Researcher: What surface does this minibinder cover on its target, a protein of the polyketide cyclase / dehydrase and lipid transport family?

Target sequence: MTPIVSTFEVARPPHEVYAYLTDPTRFPEWQPDVARVRVEAGRPAGVGSRFATTRRIGRIEHTTTQEVTRSDPPHGWAARGVDGPFRPGATVTVEPIDGGGSRVTVALEFEGSGIGRLLPLEVIGRMAARSAPRSYQNLRRLLERDT

Starting binder: NEEIYKKYRKRMGEIVAKYERKMKNIAAMGIDEDERESLADDAGGDAFSALMQNFDDYAKDLAAQ

Modeller: Its two helices cover a hydrophobic patch that includes the target's Ile115, Leu118, Leu119, Pro120, Val123 and Met127, bordered by Arg59, Arg126, Arg130 and Arg134. None of these binders has been made or assayed; structures and binding effects alike are predictions. Each step changes a binder residue in the current lead, the best design so far.

Researcher: Should Leu51→Lys be considered a downgrade from the start?

Modeller: Yes, a large predicted downgrade, so leucine stays. Leu51, on the second helix, rests against the target's Pro120, whereas lysine yields no reliable bound arrangement. Burying a charge there is probably too costly.

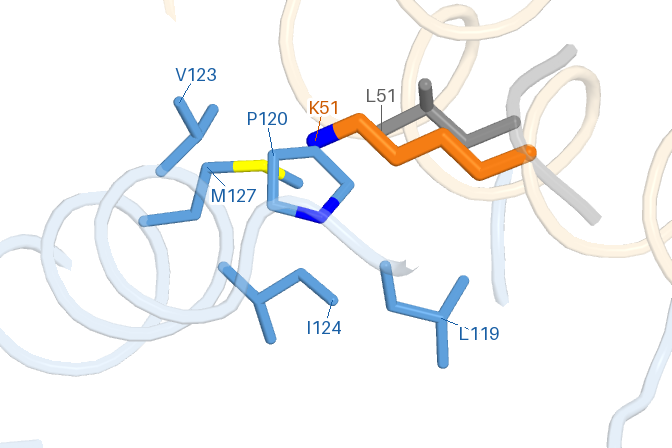
Leu51→Lys, with the old side chain gray, the new one orange, and target Leu119, Pro120, Val123, Ile124 and Met127 blue. Throughout, dashed lines are the polar contacts of just the one model drawn; only those that persist from model to model count as bonds in the text.

Researcher: Does Gly44→Asp strengthen the binder's hold?

Modeller: Yes, predicted binding strengthens, and this becomes the current lead. Glycine only grazes the target's Met127; aspartate lies against it and forms a salt bridge with target Arg130, which plausibly explains the gain. The first helix also adds contacts with target Arg117 and Leu118, though binder Met52 leaves target Leu119.

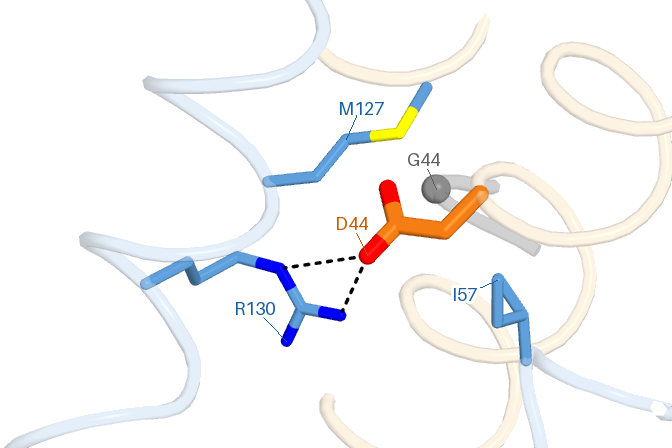
Gly44→Asp with target Ile57, Met127 and Arg130.

Researcher: Does Tyr58→Thr favour binding or disfavour it?

Modeller: Neither, the predictions suggest, so tyrosine stays. Its ring, late in the second helix, covers the target's Ile115 and Leu118, while the shorter threonine makes no lasting contact. Binder Met52 regains target Leu119, perhaps offsetting some of the loss.

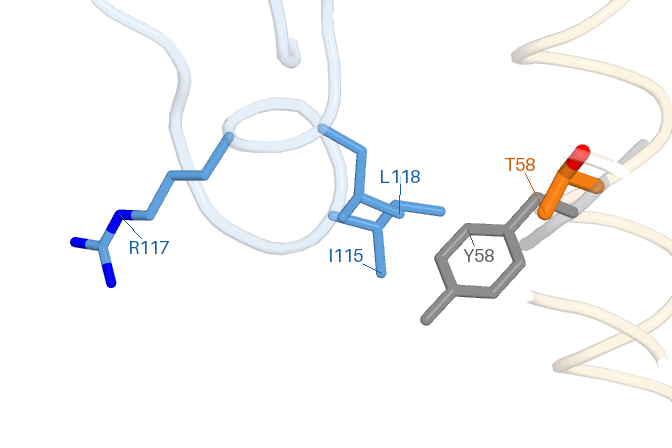
Tyr58→Thr with target Ile115, Arg117 and Leu118.

Researcher: Is Ala47→Ile a downgrade from the current lead?

Modeller: Yes, a predicted downgrade, and it is dropped. Alanine brushes the target's Met127, and isoleucine only brushes that residue and Val123. Binder Tyr19 and Phe48 lose target Met127 and Ile124, respectively. A side chain branched so near the backbone may fit poorly here.

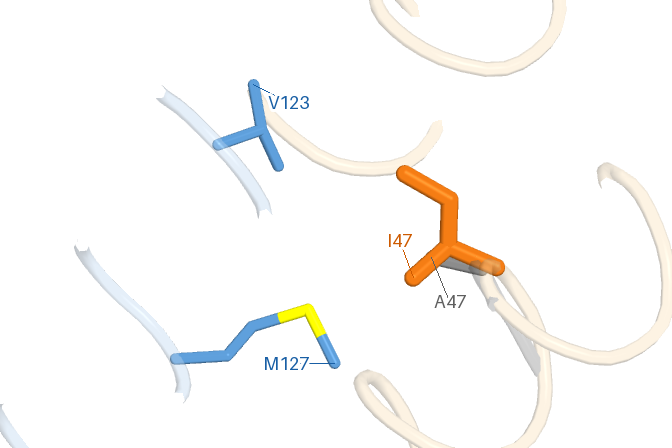
Ala47→Ile with target Val123 and Met127.

Researcher: Does Glu37→Asp tighten the grip on the target?

Modeller: No, modelled binding stays roughly where it is, and glutamate remains. From early in the second helix, it forms a salt bridge with the target's Arg134. The shorter aspartate loses that and merely skims target Arg130, suggesting the bridge contributes little.

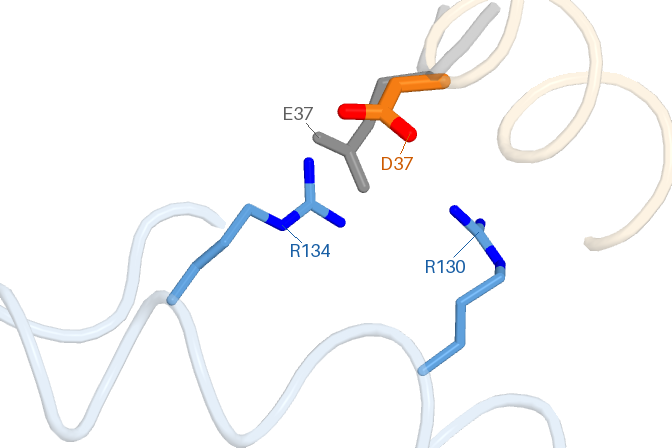
Glu37→Asp with target Arg130 and Arg134.

Researcher: Does Phe48→Met help binding or hinder it?

Modeller: Neither, as computed, so phenylalanine stays. Its ring meets the target's Ile57, His62, Phe86 and Ile124, and methionine keeps all but His62. Binder Asp41 and Asp42 lose polar links to target Gly58 and Arg59, yet a flexible hydrophobic chain seems an adequate substitute.

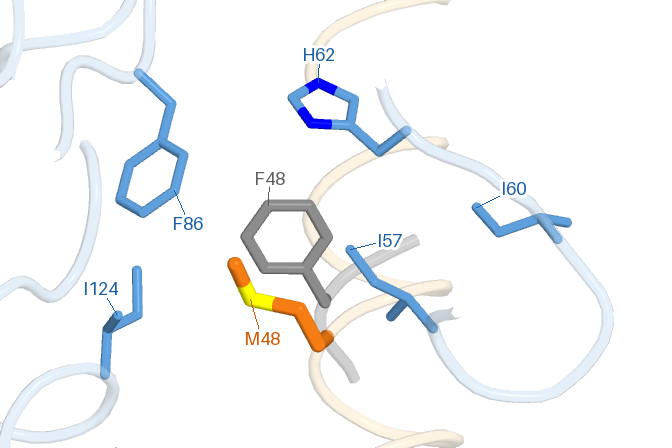
Phe48→Met with target Ile57, His62, Phe86 and Ile124.

Researcher: Would Met12→Tyr count as a downgrade?

Modeller: Yes, a large one in the predictions, so it is rejected. Met12, on the first helix, fits against the target's Leu118, Leu119 and Pro120. Tyrosine loses Leu119, while binder Val16 comes off target Pro120 and Val123, and binder Tyr19 off target Met127. The rigid ring probably pushes that stretch of helix away.

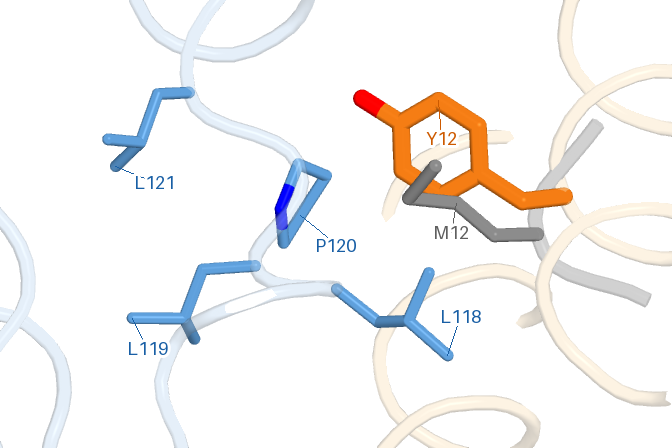
Met12→Tyr with target Leu118, Leu119, Pro120 and Leu121.

Researcher: Does Glu33→Asp strengthen binding?

Modeller: No, expected binding is about the same, and the current lead stands. Neither acid has a persistent contact with the target, so shortening this side chain probably matters little.

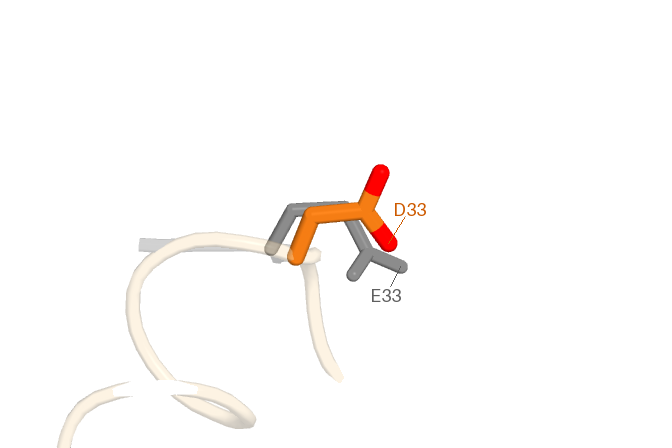
Glu33→Asp, with no target residue near enough to draw.

Researcher: Is Met23→Trp favourable or unfavourable?

Modeller: Unfavourable for predicted binding, so methionine stays. Both residues only graze the target's Arg130 from the first helix. Binder Asp41 loses its backbone hydrogen bond to target Gly58, and binder Asp42 its salt bridge to target Arg59. Those losses are tolerated with Phe48→Met, however, so the contacts leave this result unexplained.

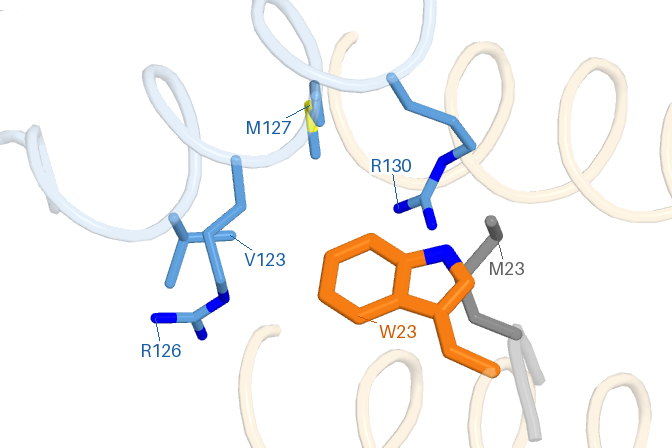
Met23→Trp with target Val123, Arg126, Met127 and Arg130.

Researcher: Should we regard Ser49→Thr as a downgrade?

Modeller: No, essentially a lateral move in the predictions, and serine remains. It sits against Ile60 on a target strand. Threonine touches that residue more lightly despite its extra methyl group, and binder Met52 loses target His62, apparently at little cost.

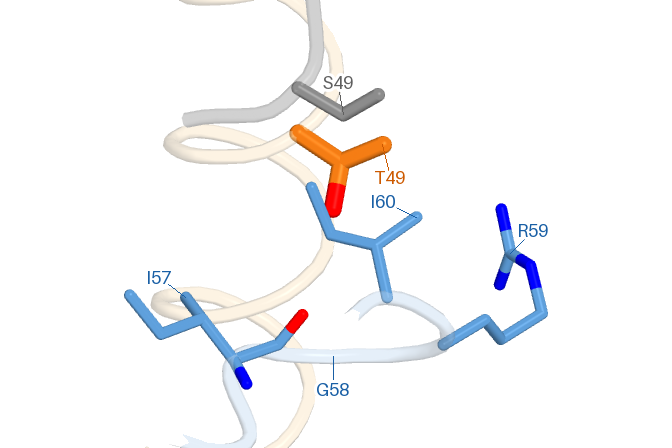
Ser49→Thr with target Ile57, Gly58, Arg59 and Ile60.

Researcher: Does Met52→Leu give a firmer hold?

Modeller: No, computed binding hardly moves, so methionine is kept. Both side chains lean on the target's His62, and their similar size and hydrophobicity probably make them interchangeable here.

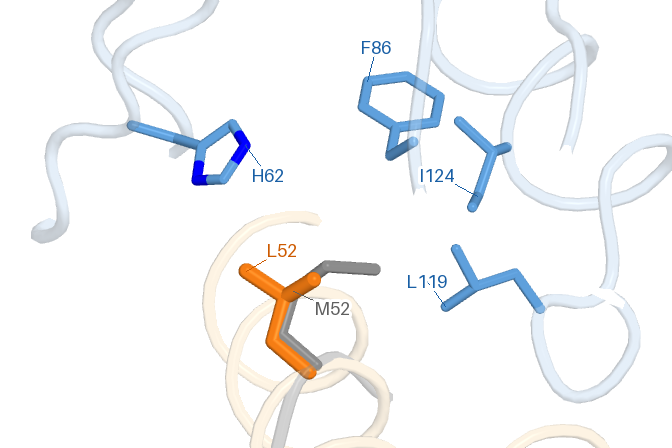
Met52→Leu with target His62, Phe86, Leu119 and Ile124.

Researcher: Does Asp42→Asn work for binding or against it?

Modeller: Neither, it seems from the predictions, and aspartate stays. It forms a salt bridge with Arg59 in a target loop. Neutral asparagine gives up the bridge but still lies against that arginine, so this charge appears dispensable.

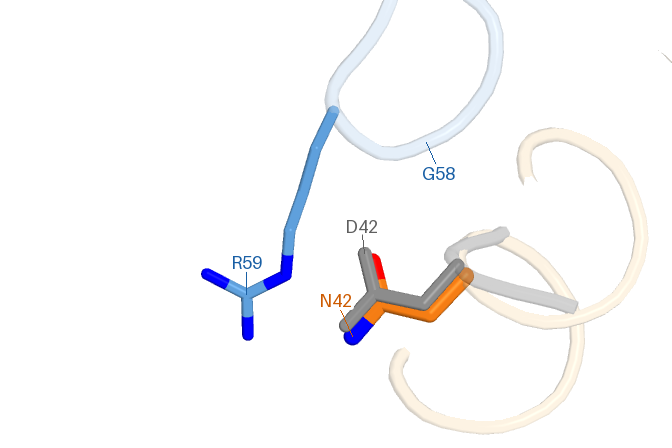
Asp42→Asn with target Gly58 and Arg59.

Researcher: Is Asp44→Leu a downgrade?

Modeller: Yes, predicted binding is far weaker, so aspartate is retained. Leucine keeps the target's Met127 and reaches its Ile57, but cannot form the salt bridge to its Arg130. Binder Tyr5, Arg9 and Val16 also lose contacts. Since aspartate outperforms both glycine and leucine, charge pairing probably matters more here than filling space.

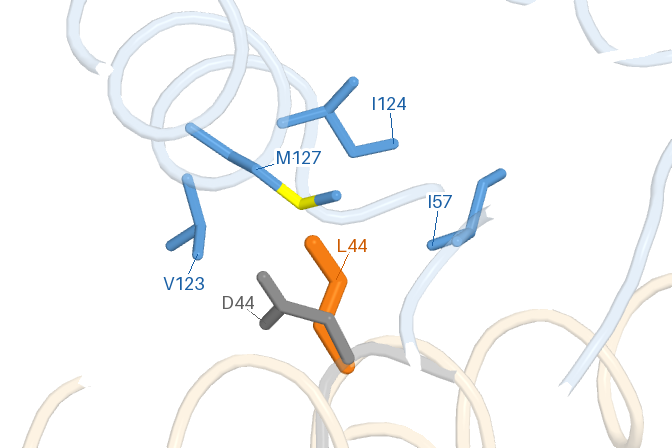
Asp44→Leu, with the old binder overlaid on the new pose, beside target Ile57, Val123, Ile124 and Met127.

Researcher: Does Met23→Ile strengthen the interaction?

Modeller: No, modelled binding is roughly unchanged, and methionine stays. Either residue just skims the target's Arg130, although with isoleucine binder Asp41 loses its bridge to that arginine. The position may accept moderate side chains more readily than bulky tryptophan.

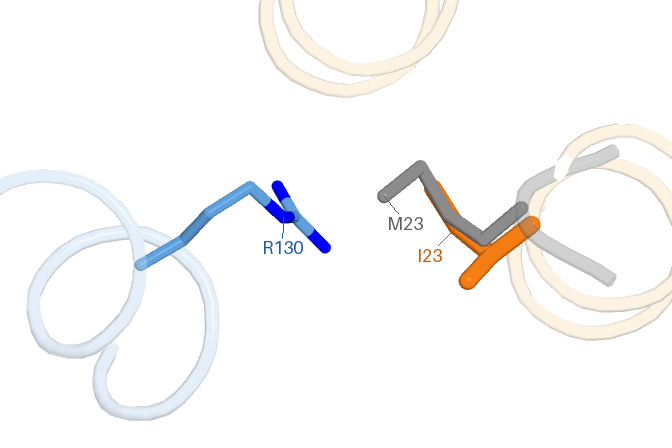
Met23→Ile with target Arg130.

Researcher: Does Ala40→Trp favour binding or disfavour it?

Modeller: Neither, by prediction, so alanine remains. It scarcely reaches the target's Arg130, whereas tryptophan lies against that arginine and adds a backbone hydrogen bond to it. The contacts do not show why this brings no benefit.

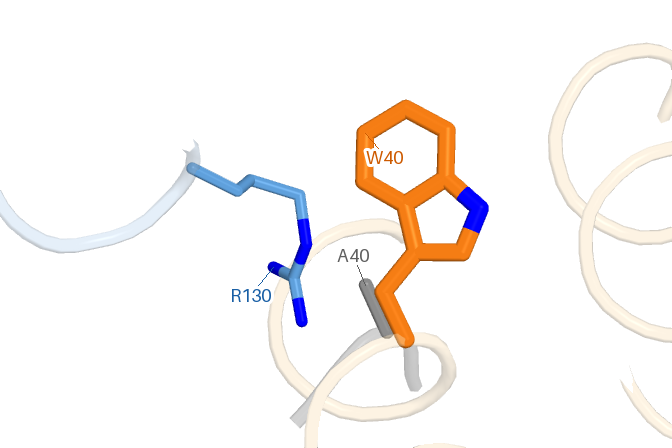
Ala40→Trp with target Arg130.

Researcher: Would Ala47→Met be a downgrade?

Modeller: No, a predicted sideways move, and it is not carried forward. Methionine trades alanine's light touch on target Met127 for packing against target Val123. Binder Tyr19 and Phe48 lose the same contacts as with isoleucine, so those losses alone cannot explain isoleucine's penalty. Methionine's flexibility and new contact may compensate.

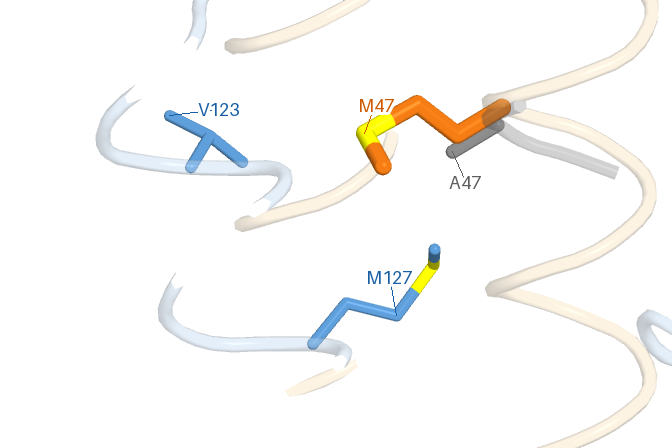
Ala47→Met with target Val123 and Met127.

Researcher: Does Tyr58→Phe strengthen the binder's hold?

Modeller: Yes, predicted binding is stronger, and it joins Asp44 in the current lead. Both rings cover the target's Ile115 and Leu118, and shedding the hydroxyl may suit those hydrophobic partners while preserving the packing that threonine loses. Binder Tyr8 gains a hydrogen bond to the backbone of target Leu118, while binder Tyr5, Arg9 and Met12 lose contacts nearby, so the cause is uncertain.

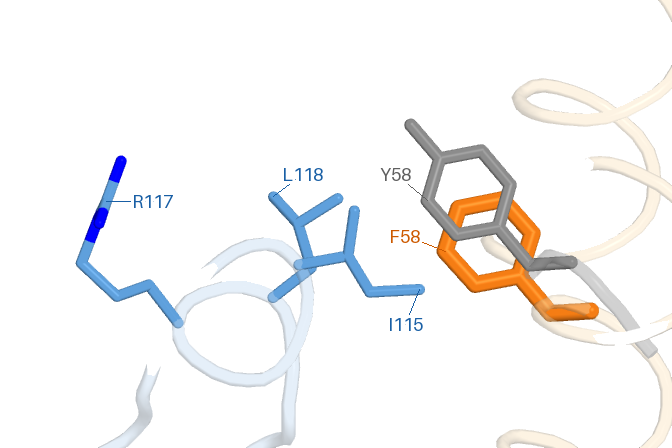
Tyr58→Phe with target Ile115, Arg117 and Leu118.

Researcher: Does Tyr5→Phe help or hinder?

Modeller: Neither, as modelled, so tyrosine stays. Near the start of the first helix, either ring rests on the target's Leu118, suggesting the hydroxyl makes little difference.

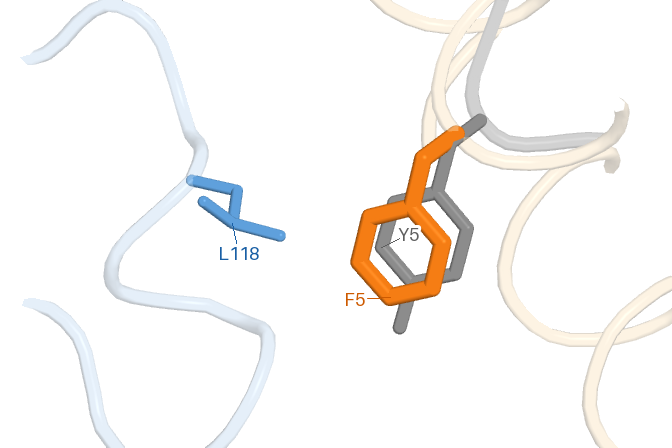
Tyr5→Phe with target Leu118.

Researcher: Should Phe55→Leu be considered a downgrade?

Modeller: No, a predicted upgrade, and it enters the current lead. Leucine keeps the ring's contacts with target Pro85, Ile115, Gly116 and Leu119, and adds Leu118. Binder Arg9 and Met12 regain that same Leu118, and binder Leu51 reaches target Ile124, although binder Tyr8 and Leu62 lose target Leu118 and Ile115, respectively. The smaller side chain may let the helices settle more snugly.

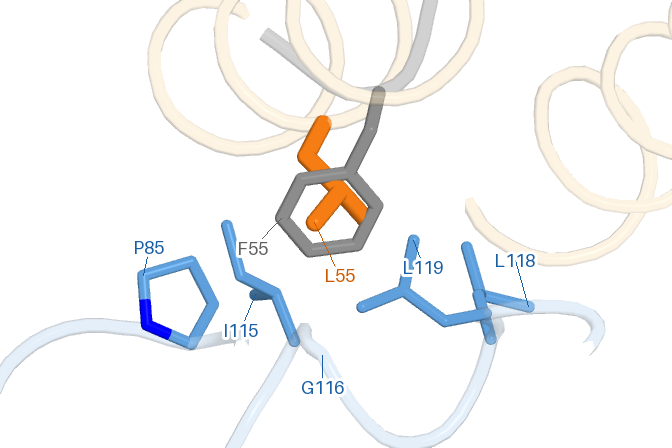
Phe55→Leu with target Pro85, Ile115, Gly116, Leu118 and Leu119.

Researcher: Which design is best overall?

Modeller: Gly44→Asp + Phe55→Leu + Tyr58→Phe, which is predicted to bind far better than the start, with a confidently modelled interface.

Its sequence: NEEIYKKYRKRMGEIVAKYERKMKNIAAMGIDEDERESLADDADGDAFSALMQNLDDFAKDLAAQ

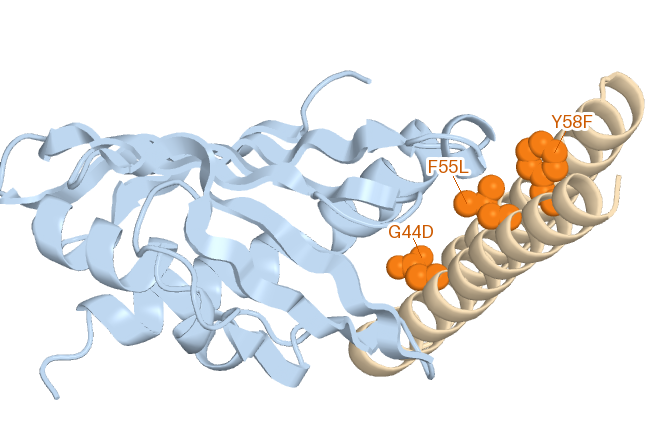
The whole final complex, with the target pale blue, the binder pale orange, and binder Asp44, Leu55 and Phe58 as orange spheres.

Researcher: What does this target want from a binder?

Modeller: The predictions favour a hydrophobic face with a well-placed acid beside it. On the binder's second helix, that means Leu51 against target Pro120, leucine at 55 and phenylalanine at 58 around target Ile115 and Leu118, and aspartate at 44 paired with target Arg130. Binder position 48 accepts phenylalanine or methionine, and 52 methionine or leucine. On the first helix, flexible Met12, together with Val16 and Tyr19, covers the target from Leu118 to Met127. The salt bridges from binder Glu37 and Asp42 each appear expendable.

The predictions argue against lysine at binder position 51, tyrosine at 12 and leucine at 44, and less strongly against isoleucine at 47 and tryptophan at 23. Added hydrophobic bulk alone brings no expected gain among these variants; shape and charge placement seem to matter more.